Q: The target is bacterial holo-[acyl-carrier-protein] synthase: MKIFLGNDICEIERIGEVFSKYGKKFLTRTFTELEIKYCLSNPNLTAQRLAVRFAVKEAVSKALGVGINKLGWDKGINWKDVEVVRGDNGAVKTRLFNKAKAFEEKLGINEWAVSVSHSRTDALATVIGYSSFPS

The starting nanobody, numbered sequentially along its chain, is: QVQLVESGGGLVQPGGSLRLSCAASRSISPDSVMGWYRQAPGKERESVASHHPGGYIYYADSVKGRFTISRDNAKNTVYLQMNSLKPEDTAVYYCTTGNFLTREHSWGQGTQVTVSS

Structure prediction before any mutation:
């Protein structure tokens, strides 16, 4: 079985600094509407929640073997091509769209395992893309 | 630590209005979030509205269109204008501020809002 591993560590304070400086521009370029709603629903945890989602998006880009697009670069995926969602049991899941979905299909990935954790200062995300056959 | 003091709570009939105020003991950075939570008896505390850096404003779906958050930096005060109040809005309302850059995080003591006939 071929697996595609990515991880990322994201400084919560750094995310808080970027959000403090750029506000709406940062949020709407980087996160989907669902992600923004969840992260802002607790203003004391906003920076932590944003950092976790940022780390997942980075980890997925690494697992796909590509970068995330920036001003003047468009050969990778976009931030909003990876959406972090909460499952029924509170587990973190991810959904891929657009360019990220295309890379997922090219690599034969149909399942993602996602694990996230944080300290006071850092958020960690680990993702594994793989192919599975139900039952 | 910043001290936060809420005021403006009280008893009001359904459809009525109240304006909550939250005064900070000292200047709050424009880069800080200031927000309002509420907690009804036997329920978990929930975010109601928050004013974020860059002027981004969040409202819970249950209050959107009825509540308005505003901020007066000169007075170190955040307000919550609550219109078209419903019995479901009955709760203790808490003011909060947070800033990861300064690590400041504070809660007020809460003010009771009761919407009843």
């Amino acid at each position: 079985m071929k697996i595609f591993l990515g991880n990322d560590i994201c400084e919560i304070e750094r995310i808080g600094e970027v959000f403090s400086k750029y506000g709406k521009k940062f949020l709407t370029r980087t996160f989907t509407e669902l992600e923004i709603k969840y992260c802002l629903s607790n203003p004391n945890l906003t920076a932590q929640r944003l950092a976790v989602r940022f780390a997942v998006k980075e980890a997925v880009s690494k697992a796909l073997g590509v970068g995330i697009n920036k001003l003047g670069w468009d050969k990778g995926i976009n931030w909003k091509d990876v959406e972090v969602v909460r499952g029924d049991n509170g587990a973190v899941k991810t959904r891929l769209f657009n360019k990220a979905k295309a890379f997922e299909e090219k690599l034969g990935i149909n399942e993602w395992a996602v694990s996230v954790s944080h300290s006071r200062t850092d958020a960690l995300a680990t993702v594994i893309g793989y192919s599975s056959f139900p039952s | 630590q910043v001290q936060l003091v809420e005021s403006g709570g009280g008893l009001v009939q359904p459809g009525g209005s109240l304006r909550l105020s939250c005064a900070a003991s000292r200047s709050i950075s424009p880069d800080s979030v200031m927000g309002w939570y509420r907690q009804a008896p036997g329920k978990e505390r929930e975010s109601v509205a928050s004013h974020h850096p860059g002027g981004y404003i969040y409202y819970a779906d249950s209050v959107k269109g009825r509540f308005t958050i505003s901020r007066d930096n000169a007075k170190n005060t955040v307000y919550l204008q609550m219109n078209s109040l419903k019995p479901e809005d009955t709760a203790v309302y808490y003011c909060t501020t947070g800033n990861f850059l300064t690590r400041e995080h504070s809660w007020g003591q809460g003010t009771q809002v009761t919407v009843s006939s």

A: All structures and outcomes here come from computation, not from laboratory measurement.

Q: What happens on changing the binder's aspartate 31 to glycine in CDR1 and glycine 54 to aspartate in CDR2?

A: The starting design has no reliable placement on the target, so neither old residue has known contacts. The pair is expected to hurt. The variant also lacks a placement, leaving the reason unclear.

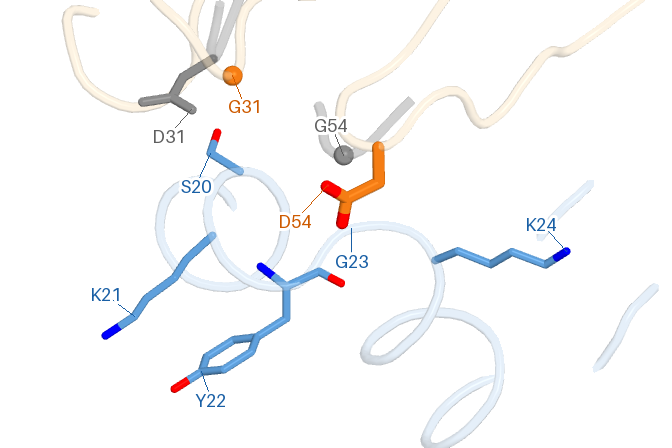
Aspartate 31 to glycine and glycine 54 to aspartate near target Ser20 to Lys24, with old side chains gray, new ones orange and target residues blue. Each close-up shows one of several predicted models, with close polar atoms joined by dashes; the text follows the consensus of the predictions, so the two can differ.

Q: What about tyrosine 56 to tryptophan in CDR2, with phenylalanine 100 to glutamate in CDR3?

A: Neither has defined contacts, and predicted affinity decreases. The binding position remains uncertain, so no contact explains the drop.

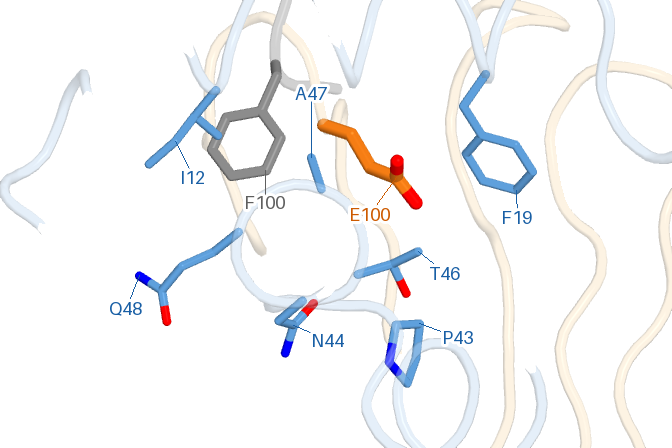
Phenylalanine 100 to glutamate, with target Phe19, Thr46 and Ala47.

Q: And aspartate 31 to asparagine, with threonine 96 to serine in CDR3?

A: Their partners are likewise unknown. These conservative replacements leave the score about level and the binder's position unresolved.

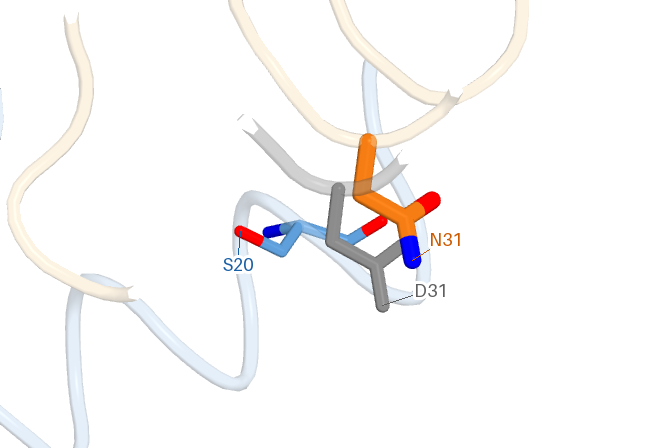
Aspartate 31 to asparagine, with target Ser20.

Q: How does glycine 54 to glutamine fare alone?

A: The glycine has no established partner, and predicted affinity is essentially unchanged. The model still cannot place the binder.

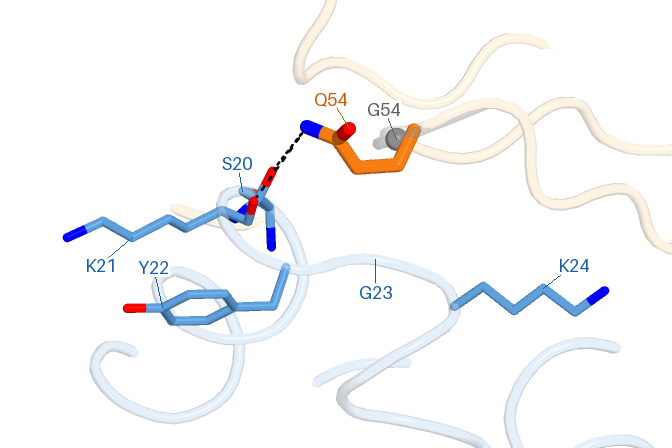
Glycine 54 to glutamine, with target Ser20 to Lys24.

Q: What of proline 53 to isoleucine in CDR2, with histidine 105 to asparagine in CDR3?

A: Again there are no contacts to go by. The variant scores about the same and has no dependable placement, so the starting design remains the parent sequence.

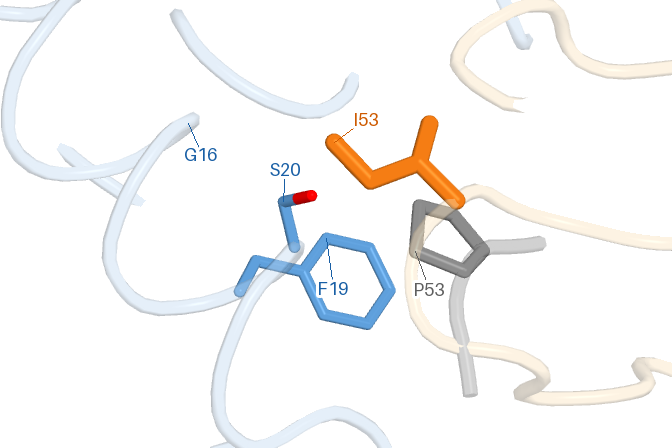
Proline 53 to isoleucine, with target Gly16, Phe19 and Ser20.

Q: What does glycine 98 to valine do in CDR3?

A: The glycine has no assignable contacts. The modelled interface improves, and the binder now has a defined position, with Val98 against target Pro43 and Asn44. The branched side chain probably supplies nonpolar surface for the proline ring and may stiffen the loop. This becomes the parent sequence.

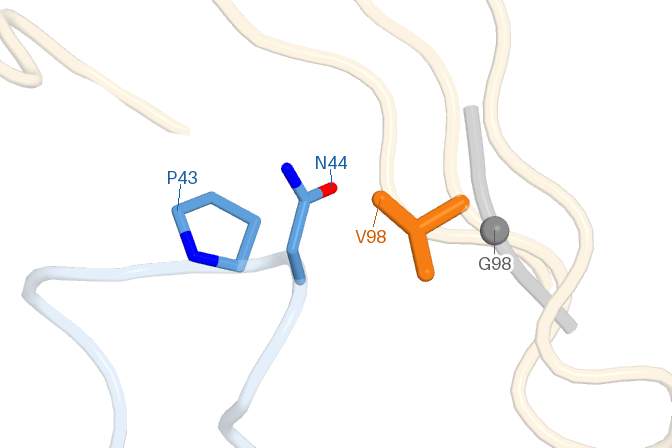
Glycine 98 to valine, with target Pro43 and Asn44.

Q: Next, aspartate 31 to glutamate with tyrosine 56 to glycine?

A: Asp31 rests on target Ser20, while Tyr56 lies against target Lys24, Leu27, Ile36 and Leu40. Predicted affinity decreases sharply, and the defined placement is lost. Stripping a ring from that largely hydrophobic patch is a plausible cause, though the glutamate may contribute.

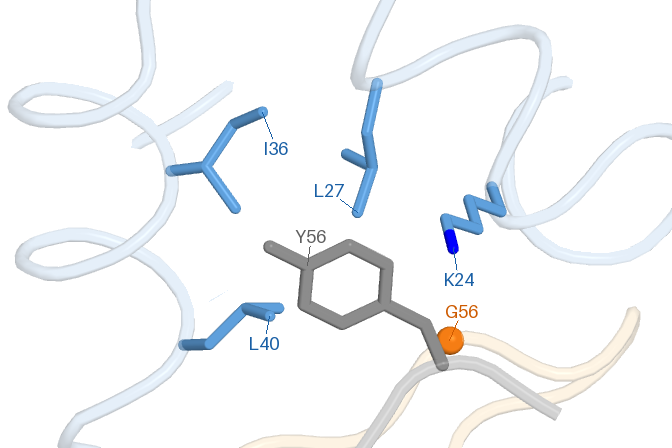
Tyrosine 56 to glycine, with target Lys24, Leu27, Ile36 and Leu40.

Q: And aspartate 31 to serine alone?

A: Asp31 contacts target Ser20, and replacing it makes little difference to the score. Serine only grazes Ser20, suggesting that this contact and the negative charge matter little.

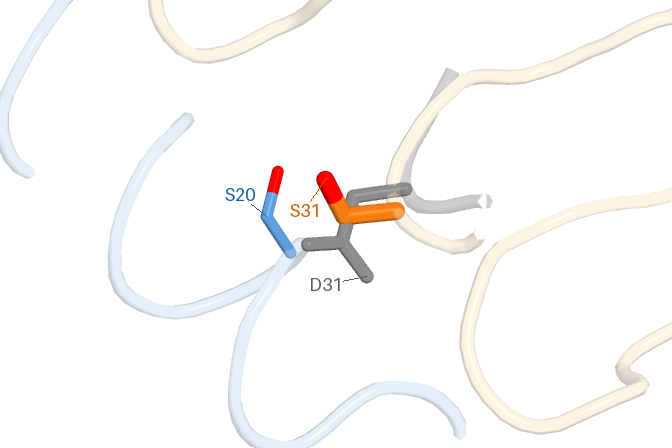
Aspartate 31 to serine, with target Ser20.

Q: What follows from proline 53 to glutamate with tyrosine 58 to phenylalanine, both in CDR2?

A: Pro53 sits against target Phe19 and Ser20, and Tyr58 against target Leu40 and Ser41. The variant is far inferior by the score and cannot be placed reliably. Trading a rigid ring for a charge beside Phe19 may be costly, but the lost tyrosine hydroxyl could also matter.

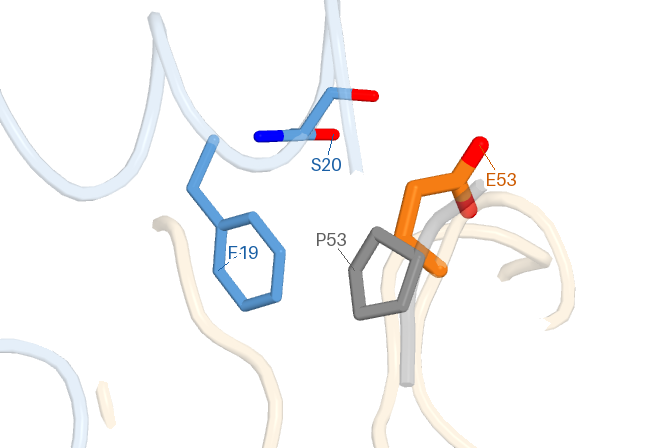
Proline 53 to glutamate, with target Phe19 and Ser20.

Q: What about glycine 54 to glutamine on this parent sequence, with histidine 105 to serine?

A: Gly54 just brushes target Gly23, and His105 leans on target Asn44. The pair is expected to help and is carried forward. Gln54 hydrogen-bonds to the backbone of target Ser20 and contacts Lys21 and Gly23, while Ser105 scarcely reaches Asn44. Glutamine made no difference earlier, so it may need an already settled binder, or the serine may supply the gain.

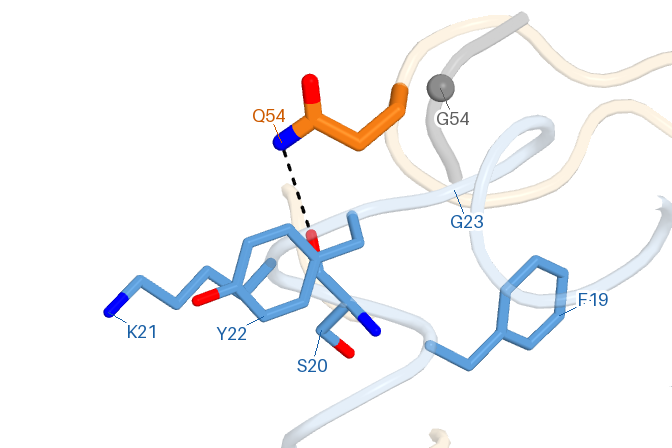
Glycine 54 to glutamine, with target Ser20, Lys21 and Gly23.

Q: Then phenylalanine 100 to aspartate with serine 105 to tyrosine?

A: Phe100 nestles among target Gly16, Phe19, Thr46 and Ala47, and Ser105 lightly touches target Asn44. The modelled interface deteriorates severely, leaving no trustworthy placement. Burying a charge in that mostly nonpolar site is probably unfavorable, although the bulky tyrosine may share responsibility.

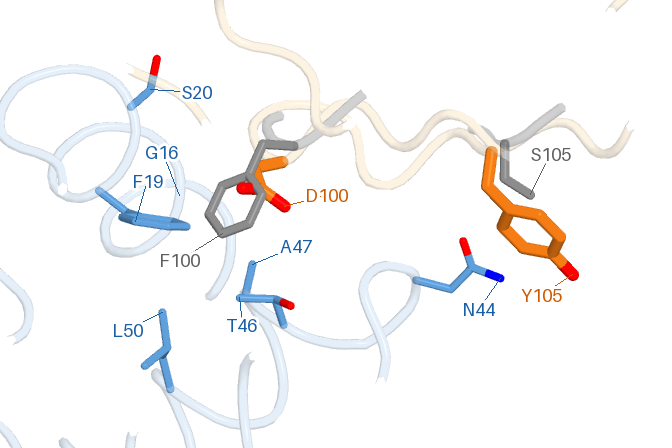
Phenylalanine 100 to aspartate and serine 105 to tyrosine, with target Phe19, Asn44, Thr46 and Ala47.

Q: How about phenylalanine 100 to leucine?

A: Starting from the same contacts with target Gly16, Phe19, Thr46 and Ala47, predicted affinity increases greatly. Leucine keeps all but Ala47 and adds Ser20. It is still hydrophobic, and its smaller, branched shape probably fits better than a flat ring. This is the new parent sequence.

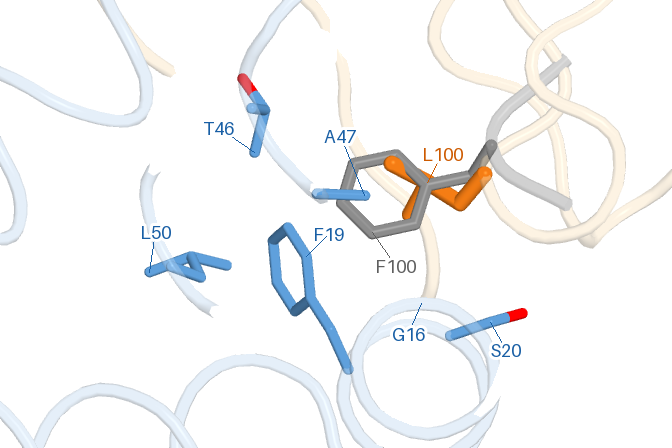
Phenylalanine 100 to leucine, with target Gly16, Phe19, Ser20, Thr46 and Ala47.

Q: And serine 105 to leucine?

A: Ser105 hardly meets target Asn44. The replacement is expected to hurt, even though leucine makes fuller contact with Asn44. A greasy side chain may be a poor partner for that polar amide.

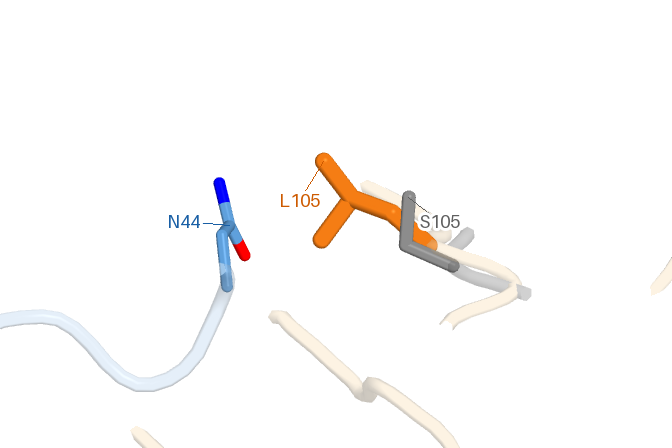
Serine 105 to leucine, with target Asn44.

Q: What comes of histidine 52 to tyrosine in CDR2, with leucine 101 to valine in CDR3?

A: His52 contacts target Phe19 and Leu40, and Leu101 contacts target Glu17. The variant is superior by the score and becomes the parent sequence. Tyr52 keeps the old contacts, adds target Pro43 and Thr46, and hydrogen-bonds to Thr46 and the Leu40 backbone. Val101 touches target Glu13 as well as Glu17, and binder Arg103 gains target Ala47. A longer aromatic side chain with a polar tip seems well suited here, but the two replacements cannot be credited separately.

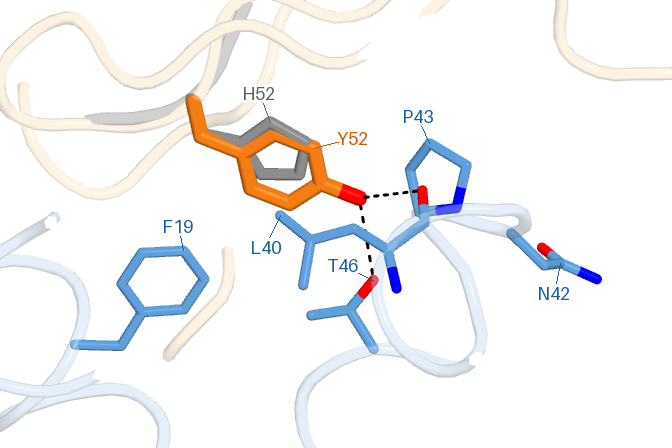
Histidine 52 to tyrosine, with target Phe19, Leu40, Pro43 and Thr46.

Q: What about proline 53 to lysine?

A: Pro53 now rests on target Ser20. With lysine, the modelled interface deteriorates. Lys53 only skims Ser20, binder Tyr52 loses target Pro43, and binder Gln54 loses target Lys21 and its hydrogen bond to the Ser20 backbone. Proline probably helps hold its neighbors in position.

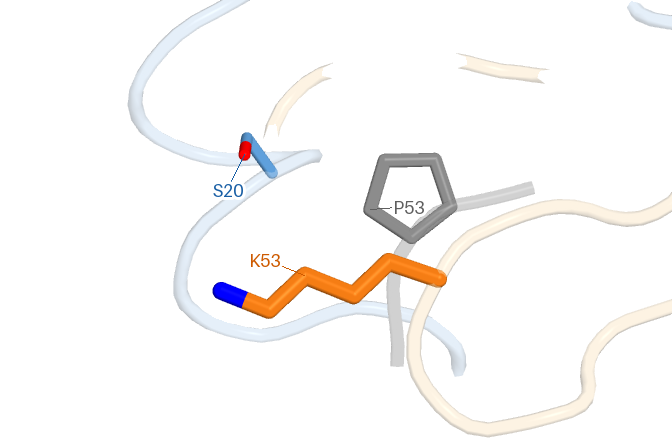
Proline 53 to lysine, with target Ser20.

Q: And proline 30 to threonine in CDR1, with arginine 103 to glutamine in CDR3?

A: Pro30 grazes target Ser20, while Arg103 contacts target Ile12 and Ala47 and hydrogen-bonds to the Arg120 backbone. Predicted affinity stays about level, and the parent sequence is retained. Thr30 has no lasting contact, Gln103 keeps only Ile12, and binder Asp31 loses a hydrogen bond to target Ser20. These interactions may contribute little overall.

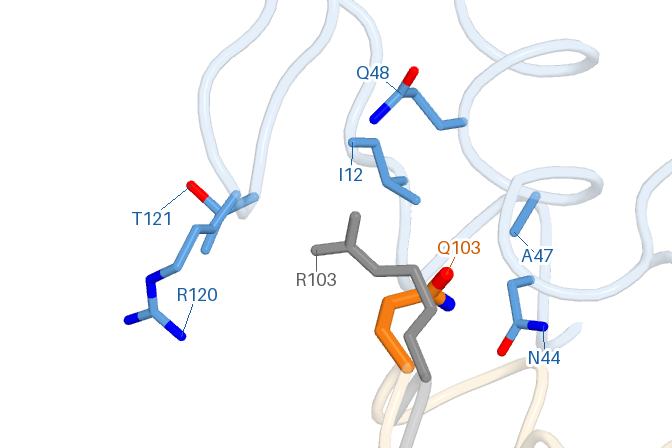
Arginine 103 to glutamine, with target Ile12, Ala47 and Arg120.

Q: What does leucine 100 to glycine do?

A: Leu100 lies against target Gly16, Phe19 and Thr46. The variant is inferior by the score. Glycine makes only faint contact with target Gly16, Ser20 and Ala47, and binder Asp31 now bonds to Ser20 through its backbone instead of its side chain. Leaving the nonpolar site unfilled is the likely cost.

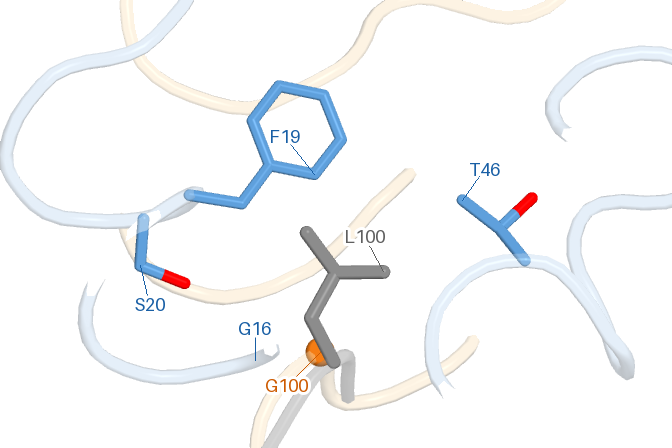
Leucine 100 to glycine, with target Gly16, Phe19, Ser20 and Thr46.

Q: Which design is best overall?

A: It carries Tyr52, Gln54, Val98, Leu100, Val101 and Ser105. It is far superior to the start by the score, with a confidently modelled interface.

Its sequence is: QVQLVESGGGLVQPGGSLRLSCAASRSISPDSVMGWYRQAPGKERESVASHYPQGYIYYADSVKGRFTISRDNAKNTVYLQMNSLKPEDTAVYYCTTVNLVTRESSWGQGTQVTVSS

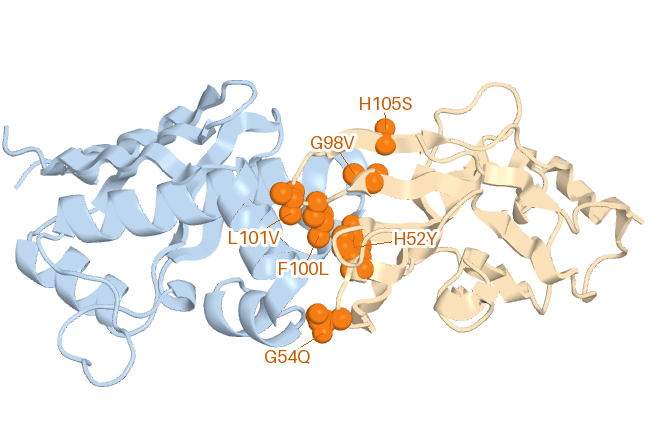
The final complex, with the target pale blue, the binder pale orange and side chains that differ from the start as orange spheres.

Q: What does this target want from a binder?

A: The predictions favor compact hydrophobic side chains in CDR3, most clearly valine at 98 against target Pro43 and Asn44, and leucine at 100 beside target Phe19. In CDR2 they favor keeping Pro53. Less certainly, since these were paired replacements, they favor Tyr52 spanning target Phe19, Leu40 and Thr46, Gln54 reaching the target Ser20 backbone, and Tyr56 covering target Leu27, Ile36 and Leu40.

The model also places binder Val33 on target Pro43, Tyr58 on target Leu40 and Ser41, and Val101 by target Glu13 and Glu17. From the binder's framework, Tyr37 hydrogen-bonds to target Asn42 and Asn44, and Asp61 forms a salt bridge with target Lys37, though no variant probes either.

Binder positions 30, 31 and 103 appear to tolerate some change, while 105 seems best kept small and polar. The predictions disfavor glycine or phenylalanine at 100, lysine at 53 and leucine at 105, and, on paired evidence only, acidic residues at 53 or 100 and glycine at 56.